# Design review: a nanobody against an Oceanospirillaceae DNA-binding protein

Target, a DNA-binding protein from Oceanospirillaceae: MSTPLDRFLLLLEVEGVKLPWLEERTGIKRKRWATVKAGSVEMRAAETEALAKLWPEYGYWLATGEELPEAGQISPMTKREQKRLKPTPKAG

Starting nanobody (VHH): QVQLVESGGGLVQAEGSLRLSCLVSGDVDDLLLVGWYRQAPGKQREFVARILGDDDKDYADSVRGRFTISKDNSKKTLYLQMGSLQPEDTAVYYCRLYYPSVYWGQGTQVTVSS

The two are predicted to dock like this:
Amino acid sequence: MSTPLDRFLLLLEVEGVKLPWLEERTGIKRKRWATVKAGSVEMRAAETEALAKLWPEYGYWLATGEELPEAGQISPMTKREQKRLKPTPKAG
Amino acid sequence: QVQLVESGGGLVQAEGSLRLSCLVSGDVDDLLLVGWYRQAPGKQREFVARILGDDDKDYADSVRGRFTISKDNSKKTLYLQMGSLQPEDTAVYYCRLYYPSVYWGQGTQVTVSS
């Protein structure tokens, strides 16, 4: 089972965002993000909430580890896969 | 189906070195996020090292400076170079794949004698 930290790490890697960018968008200091990323401190609800506000489509997954596609709730990996599989009109 | 198989464990003298390998087989294109954990007798499994993407590495404080994590995506192999080994490093070492799901290897025993 993935942990909240696992999901944060996956989000960082898939979205390709840097901690200074995350500080600017969330108001949470990059040193705090860095200690969470390193596992030196526990990830807290405030960090999860901040990430969910930036990416509302990941809120359910960040909290639970599960997707709810019928409600538009996916993971960063699912979003990346959907972009990779560009829609092509089917002739036939 | 994803399988992780560790190798390279064994008995080594204190201050010695070992290199662990973890072969990932199955339908995995890239080792997006992978790491090493260990479990000593009577203790909880603990984080050792992880690599995110190509070159972002995290280490537990207890191994920083002595252990080096690396990977070879073309071989789907994760490595842990362990140096300056101490008896306290004695444990079963597990590799962990974080994506597409959490997978664990069966573990490889590392025993460091004084």
């Amino acid at each position: 089972m993935s942990t909240p930290l696992d999901r944060f790490l996956l989000l960082l890697e898939v979205e390709g965002v840097k901690l200074p960018w995350l500080e600017e968008r969330t108001g949470i200091k990059r040193k705090r993000w860095a200690t969470v990323k390193a596992g030196s401190v526990e990830m807290r609800a405030a960090e999860t909430e901040a990430l969910a506000k930036l990416w509302p489509e990941y809120g359910y997954w960040l909290a639970t580890g599960e997707e709810l596609p019928e409600a538009g709730q996916i993971s960063p990996m699912t979003k990346r896969e959907q972009k990779r599989l560009k829609p092509t009109p089917k002739a036939g | 189906q994803v399988q992780l198989v560790e190798s390279g464990g064994g008995l080594v003298q204190a201050e010695g070195s070992l290199r662990l390998s973890c072969l990932v087989s199955g339908d995995v294109d890239d080792l997006l996020l992978v790491g090493w954990y260990r479990q000593a007798p009577g203790k909880q499994r603990e984080f050792v090292a992880r690599i995110l993407g190509d070159d972002d590495k995290d280490y537990a404080d207890s191994v920083r400076g002595r252990f080096t994590i690396s990977k070879d995506n073309s071989k789907k192999t994760l490595y842990l170079q362990m140096g300056s080994l101490q008896p306290e490093d004695t444990a079963v070492y597990y590799c962990r794949l974080y994506y597409p799901s959490v997978y664990w290897g069966q573990g490889t025993q590392v025993t460091v004698s004084s």

The site is mostly helical. In the starting complex, binder L32 and L33 (CDR1) and R50 and L52 (CDR2) cover a patch formed by target L9, L10 and E13, while binder D56 and D58 both pair with target K37. In CDR3, R96 and Y98 meet target D6, Y99 rests on target M77, and V102 lies against target S2.

All structures and shifts in binding described here come from computation, not experiment. Residues are numbered sequentially along each chain, without an antibody numbering scheme. Each mutant is compared with the parent, meaning the best design up to that point.

## 1. D58A

The CDR2 swap D58A is predicted to be beneficial. It removes a salt bridge to target K37, and the alanine finds no lasting partner. Elsewhere, binder L32 gains packing against target L10, binder L52 against target E13, and binder R96 hydrogen bonds to the backbone of target M1. With binder D56 already serving the lysine, a second carboxylate may hinder the fit more than it helps. A58 is carried forward.

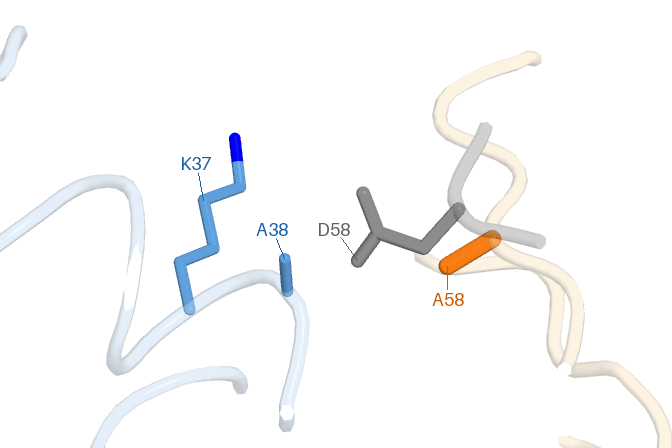
D58A beside target K37 and A38, with the old side chain in gray, the new one in orange and target residues in blue. Here and below, any dashes link polar atoms that lie close in one sampled model; some don't hold up in repeat predictions, and the text doesn't count them.

## 2. D29P

In CDR1, D29P is predicted to be deleterious. Neither side chain holds a steady contact with the target, so the effect is probably indirect, perhaps through proline restricting the loop. Binder L33 leaves target L10, and binder D54 gains a backbone hydrogen bond to target E13 while bringing the two negative charges close.

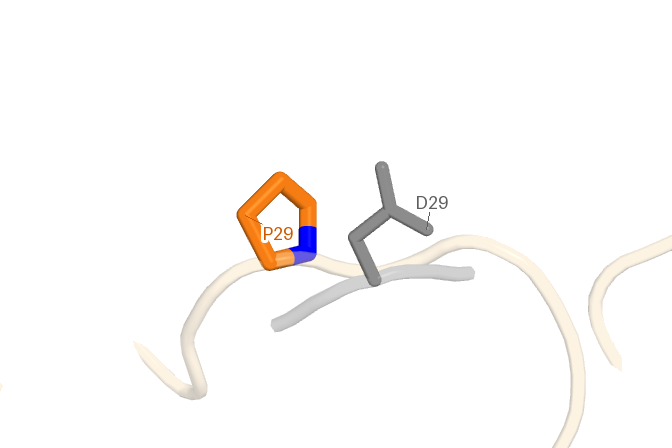
The D29P swap, with no target residue near enough to be drawn.

## 3. V102F

The prediction for V102F, in CDR3, is strongly deleterious. The parent's valine sits against target M1 and S2, whereas the mutant cannot be placed reliably on the target. An aromatic ring may be too bulky beside the target's N-terminus, though there are no dependable contacts to confirm this.

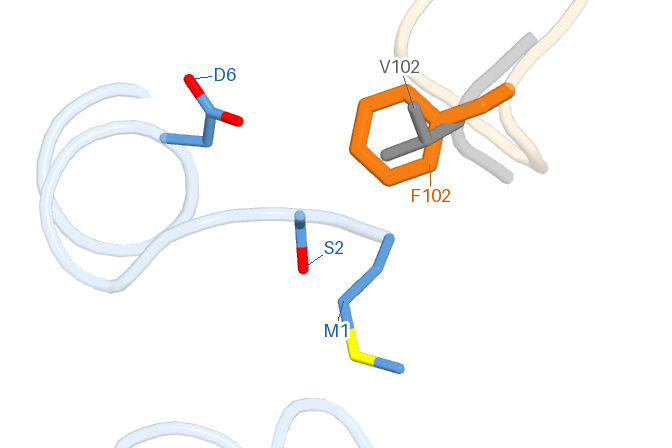
V102F with target M1, S2 and D6.

## 4. G53K

G53K adds a lysine to CDR2 and is predicted to be deleterious. The glycine only grazes target E13. The lysine makes a backbone hydrogen bond to that glutamate but no salt bridge, and its positive charge ends up near target R80. Binder L33 and R50 also lose their packing on target L10 and L9, respectively. Repulsion and poorer coverage of the leucines plausibly outweigh the new bond.

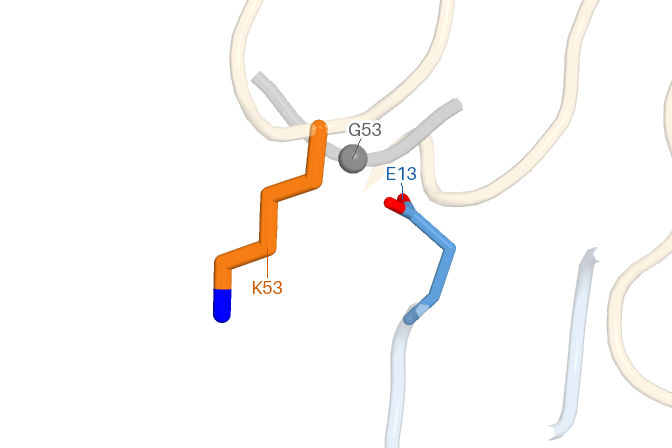
G53K next to target E13.

## 5. P100F

A beneficial effect is predicted for P100F in CDR3. The proline has no stable contact, but the phenylalanine lies against target M77 and T78, and methionine's flexible, polarizable side chain is a natural partner for an aromatic ring. CDR1 also forms salt bridges, from binder D29 to target R84 and from binder D30 to target R80. These gains appear to outweigh binder D29 nearing the acidic target E81 and binder L33 leaving target L10. F100 joins the parent.

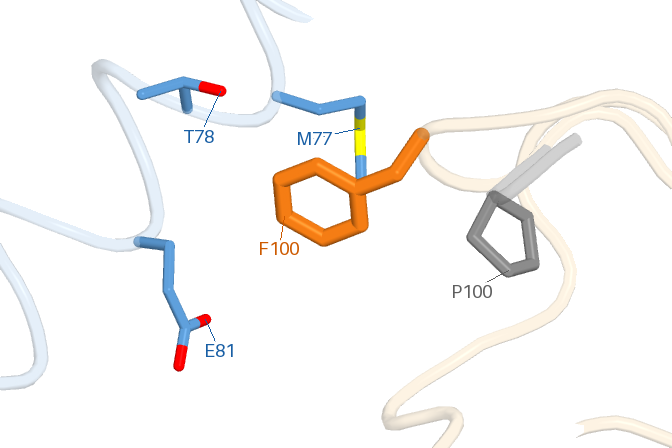
P100F alongside target M77, T78 and E81.

## 6. D30N

D30N is predicted to be neutral. The CDR1 aspartate forms salt bridges with target R80 and R84, while the uncharged asparagine merely brushes R80. Compensation may explain the tolerance: binder D29 takes up a salt bridge to target R80, and binder G53 and D54 gain backbone hydrogen bonds to target E13. The parent keeps D30.

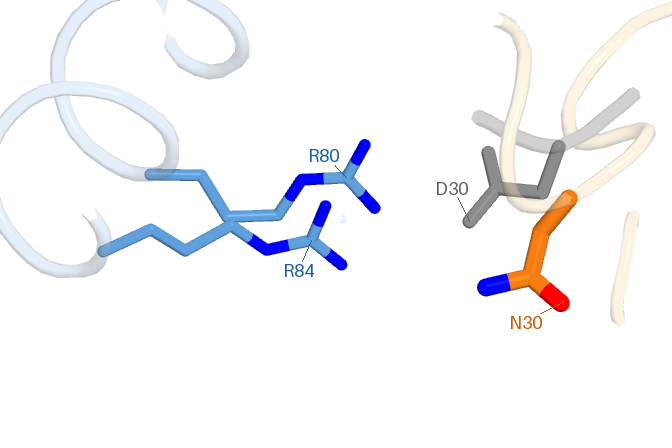
D30N with target R80 and R84.

## 7. D56Y and Y99F

Together, D56Y in CDR2 and Y99F in CDR3 are predicted to be deleterious. Tyrosine 56 still touches target K37 but cannot offer the aspartate's salt bridge. At binder position 99, removing the hydroxyl accompanies a loss of packing on target M77, leaving only a glancing contact with target R80. Either loss could matter, and this mutant does not separate them.

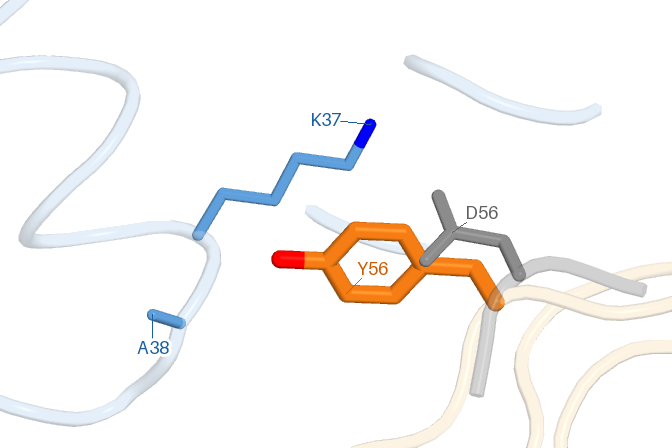
D56Y beside target K37 and A38.

## 8. A58Q

Placing glutamine in CDR2 through A58Q is predicted to be deleterious. The new residue hydrogen bonds to the backbone of target K37, where alanine has no steady contact, so the contacts alone do not explain the result. As with the original aspartate, the cost of desolvating and ordering a polar side chain may exceed what its bond returns.

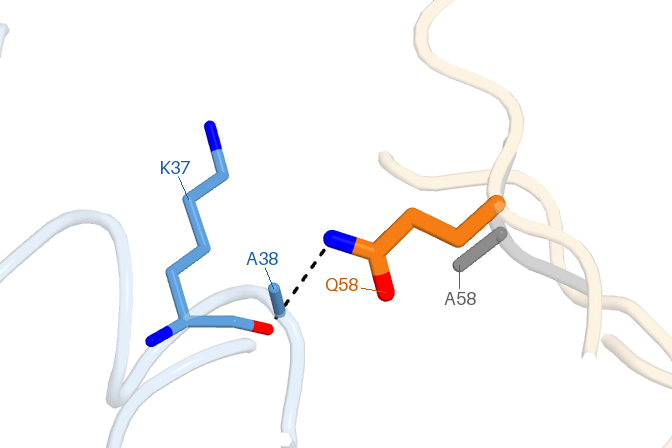
A58Q near target K37 and A38.

## 9. V102T

For V102T, the predicted effect is deleterious. Threonine is about the size of valine and stays against target M1, but trades packing on target S2 for a hydrogen bond to its backbone. Nearby, binder R96 loses its bond to target M1, and binder Y98 loses contacts with target S2 and R7. Since the shape hardly changes, the added polarity is the likelier cause.

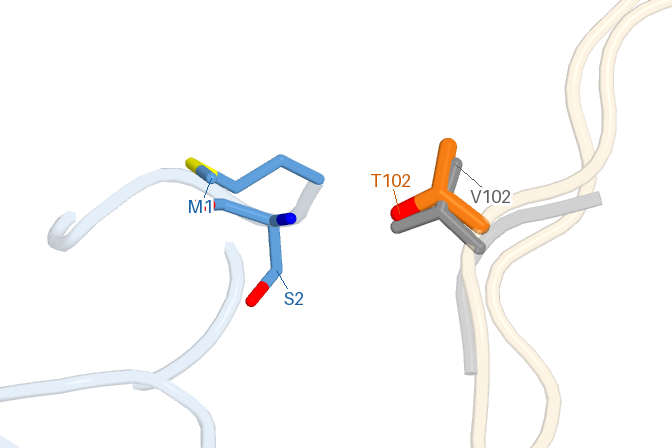
V102T against target M1 and S2.

## 10. R50K

R50K, in CDR2, is predicted to be strongly deleterious. The arginine lies against target L9, whereas lysine only skims target L5 and L9, and binder D54 moves near the like charge of target E13. Both side chains are positive, which suggests that shape is what counts here. Arginine's longer reach and flat guanidinium group may cover the leucine in a way lysine cannot.

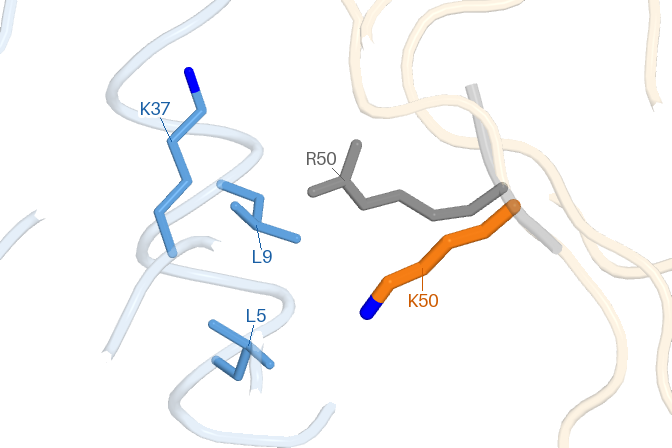
R50K with target L5, L9 and K37.

## 11. D30G and V102A

The mutant combining D30G and V102A is predicted to be deleterious. Glycine gives up the CDR1 salt bridges to target R80 and R84, and alanine in CDR3 reaches target M1 but no longer S2. D30N sheds the same bridges without a predicted penalty, so a looser loop or the smaller side chain at 102 may be responsible. Neither swap is tested alone.

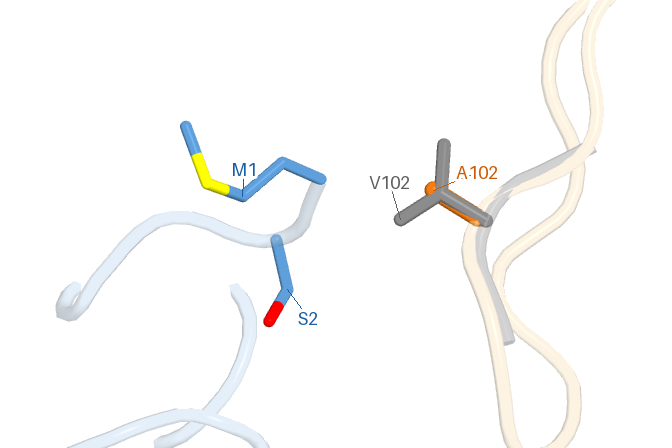
V102A beside target M1 and S2.

## 12. L32T

The CDR1 swap L32T comes out neutral in the prediction. Leucine spans target L10, M77 and R80, while the shorter threonine retains only L10. The wider reach apparently contributes little, making this position more forgiving than its contacts suggest. L32 stays in the parent.

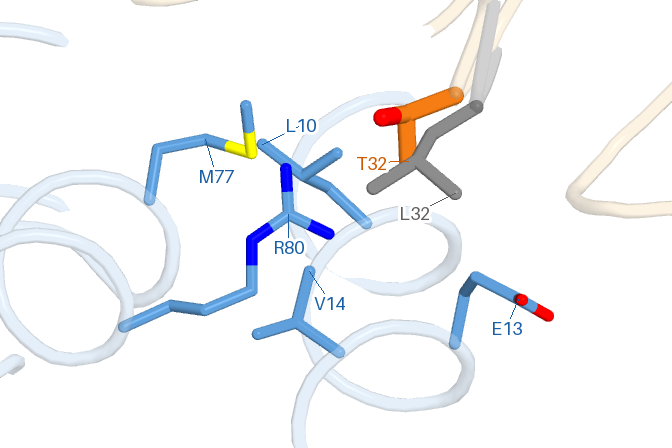
L32T among target L10, E13, V14, M77 and R80.

## 13. Y99T

Removing a CDR3 ring with Y99T is predicted to be neutral. Tyrosine rests on target M77, whereas threonine makes only faint contact with target L10 and M77. Binder R96 also loses its hydrogen bond to target M1. The ring may be dispensable because binder F100 covers the same methionine. The parent retains Y99.

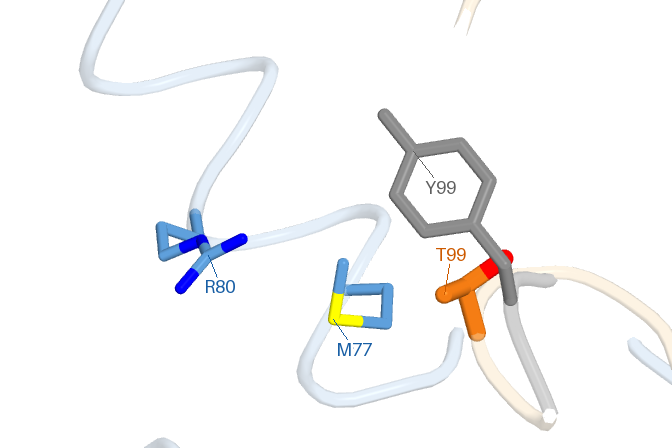
Y99T near target M77 and R80.

## 14. G53A and F100K

Pairing G53A in CDR2 with F100K in CDR3 is predicted to be deleterious. Alanine gains a backbone hydrogen bond to target E13, and lysine exchanges the ring's packing on target M77 and T78 for a salt bridge to target E81. Binder D54 also pairs with target K37, while CDR3 loses hydrogen bonds to target M1 and S2. Surface ion pairs may be a poor substitute for aromatic packing, but losing the glycine could contribute too.

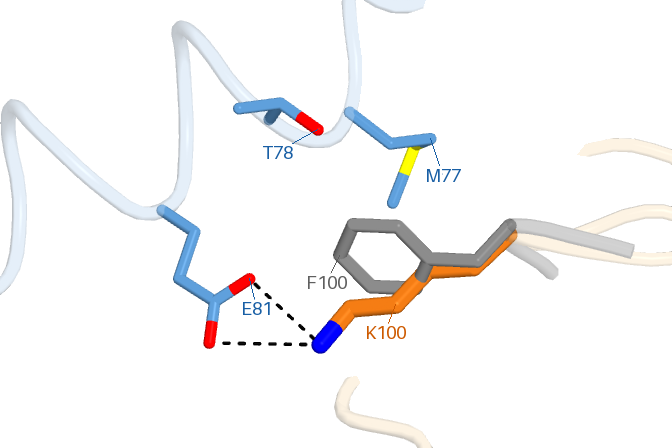
F100K with target M77, T78 and E81.

## 15. K57T and Y98V

K57T in CDR2 and Y98V in CDR3 are jointly predicted to be beneficial. Binder position 57 has no steady target contact before or after. The tyrosine at 98 touches target S2, D6, R7, L10 and W61, hydrogen bonding to S2 and W61, while valine keeps only the packing on D6. Binder R96 also loses its bond to target M1, and binder F100 leaves target T78.

In return, binder G53 and D54 gain backbone hydrogen bonds to target E13, although D54 brings a like charge close. The contacts do not readily explain the improvement. A smaller residue at 98 might let CDR2 settle closer, but neither swap can be credited alone. Both are carried forward.

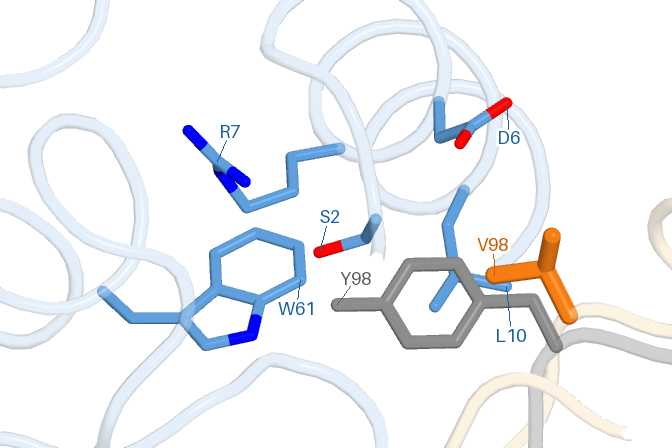
Y98V among target S2, D6, R7, L10 and W61.

## 16. L52I

A deleterious effect is predicted for L52I in CDR2. Isoleucine keeps the leucine's contacts with target L9 and E13 and adds L10. However, neighboring binder G53 and D54 lose their backbone hydrogen bonds to target E13, and binder L32 leaves target M77. Branching closer to the backbone may shift the loop enough to outweigh the extra packing.

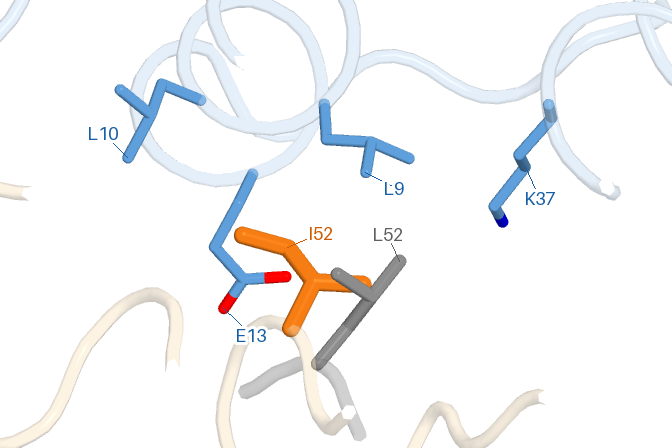
L52I with target L9, L10, E13 and K37.

## 17. A58D

A58D restores the starting residue and is predicted to be deleterious. Alanine and aspartate both just graze target A38, and the original salt bridge to target K37 does not return. The backbone hydrogen bonds from binder G53 and D54 to target E13 disappear. This fits the idea that a larger, polar residue at 58 disturbs how CDR2 sits.

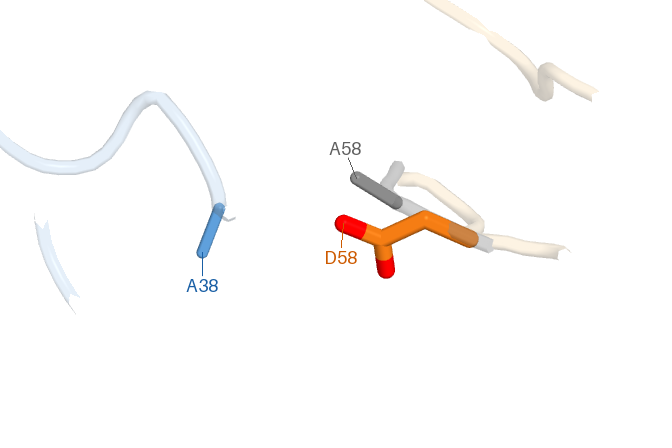
A58D next to target A38.

## 18. V102L

In CDR3, V102L is predicted to be neutral. Leucine maintains the packing on target M1 and gives up that on S2. Set beside the phenylalanine and threonine mutants, this suggests that a medium-sized aliphatic side chain matters more than the serine contact itself. The parent keeps V102.

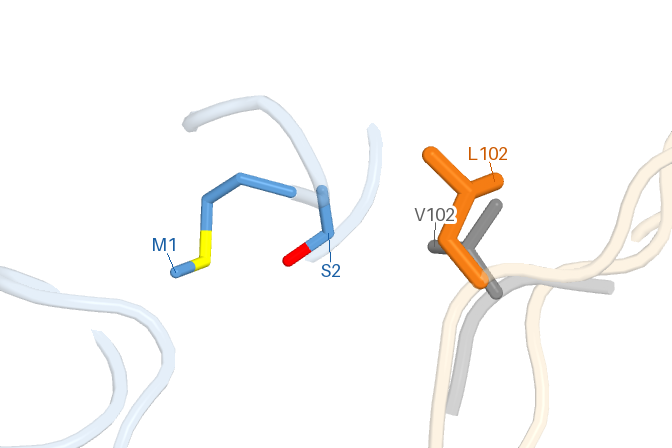
V102L against target M1 and S2.

## The resulting design

The best design overall is mutant 15: QVQLVESGGGLVQAEGSLRLSCLVSGDVDDLLLVGWYRQAPGKQREFVARILGDDDTAYADSVRGRFTISKDNSKKTLYLQMGSLQPEDTAVYYCRLVYFSVYWGQGTQVTVSS

It carries K57T, D58A, Y98V and P100F. It is predicted to bind far better than the starting nanobody, and its interface is modelled with confidence.

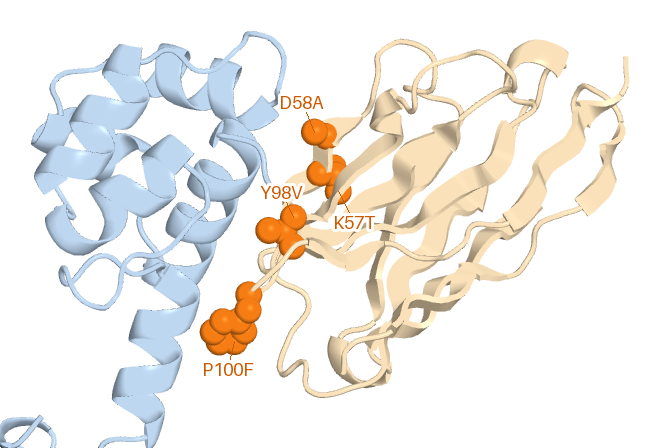
The whole final complex, with the target in pale blue, the binder in pale orange and the side chains that differ from the start as orange spheres.

## What this target wants from a binder

The predictions favor close packing over target L9 and L10, supplied by binder L32, L33, R50 and L52. Arginine is strongly preferred to lysine at 50, and leucine is preferred to isoleucine at 52, while 32 tolerates threonine. In CDR3, they favor phenylalanine at 100 against target M77 and valine or leucine at 102 against target M1. Valine at 98 is supported only in combination with threonine at 57, and position 99 can do without its ring when F100 is present.

Around this core, the modelled salt bridges join binder D29, D30, D56 and R96 to target R84, R80, K37 and D6, respectively. The charge at 30 appears dispensable, and the worth of the other bridges is not isolated. Binder G53 and D54 hold target E13 through backbone hydrogen bonds, and both mutants that replace the glycine fare worse.

The predictions argue for alanine over aspartate or glutamine at binder position 58, and against proline at 29, lysine at 53, and an aromatic or polar residue at 102. Above all, they favor preserving well-fitted nonpolar packing and the seating of the loops over adding one more hydrogen bond or salt bridge.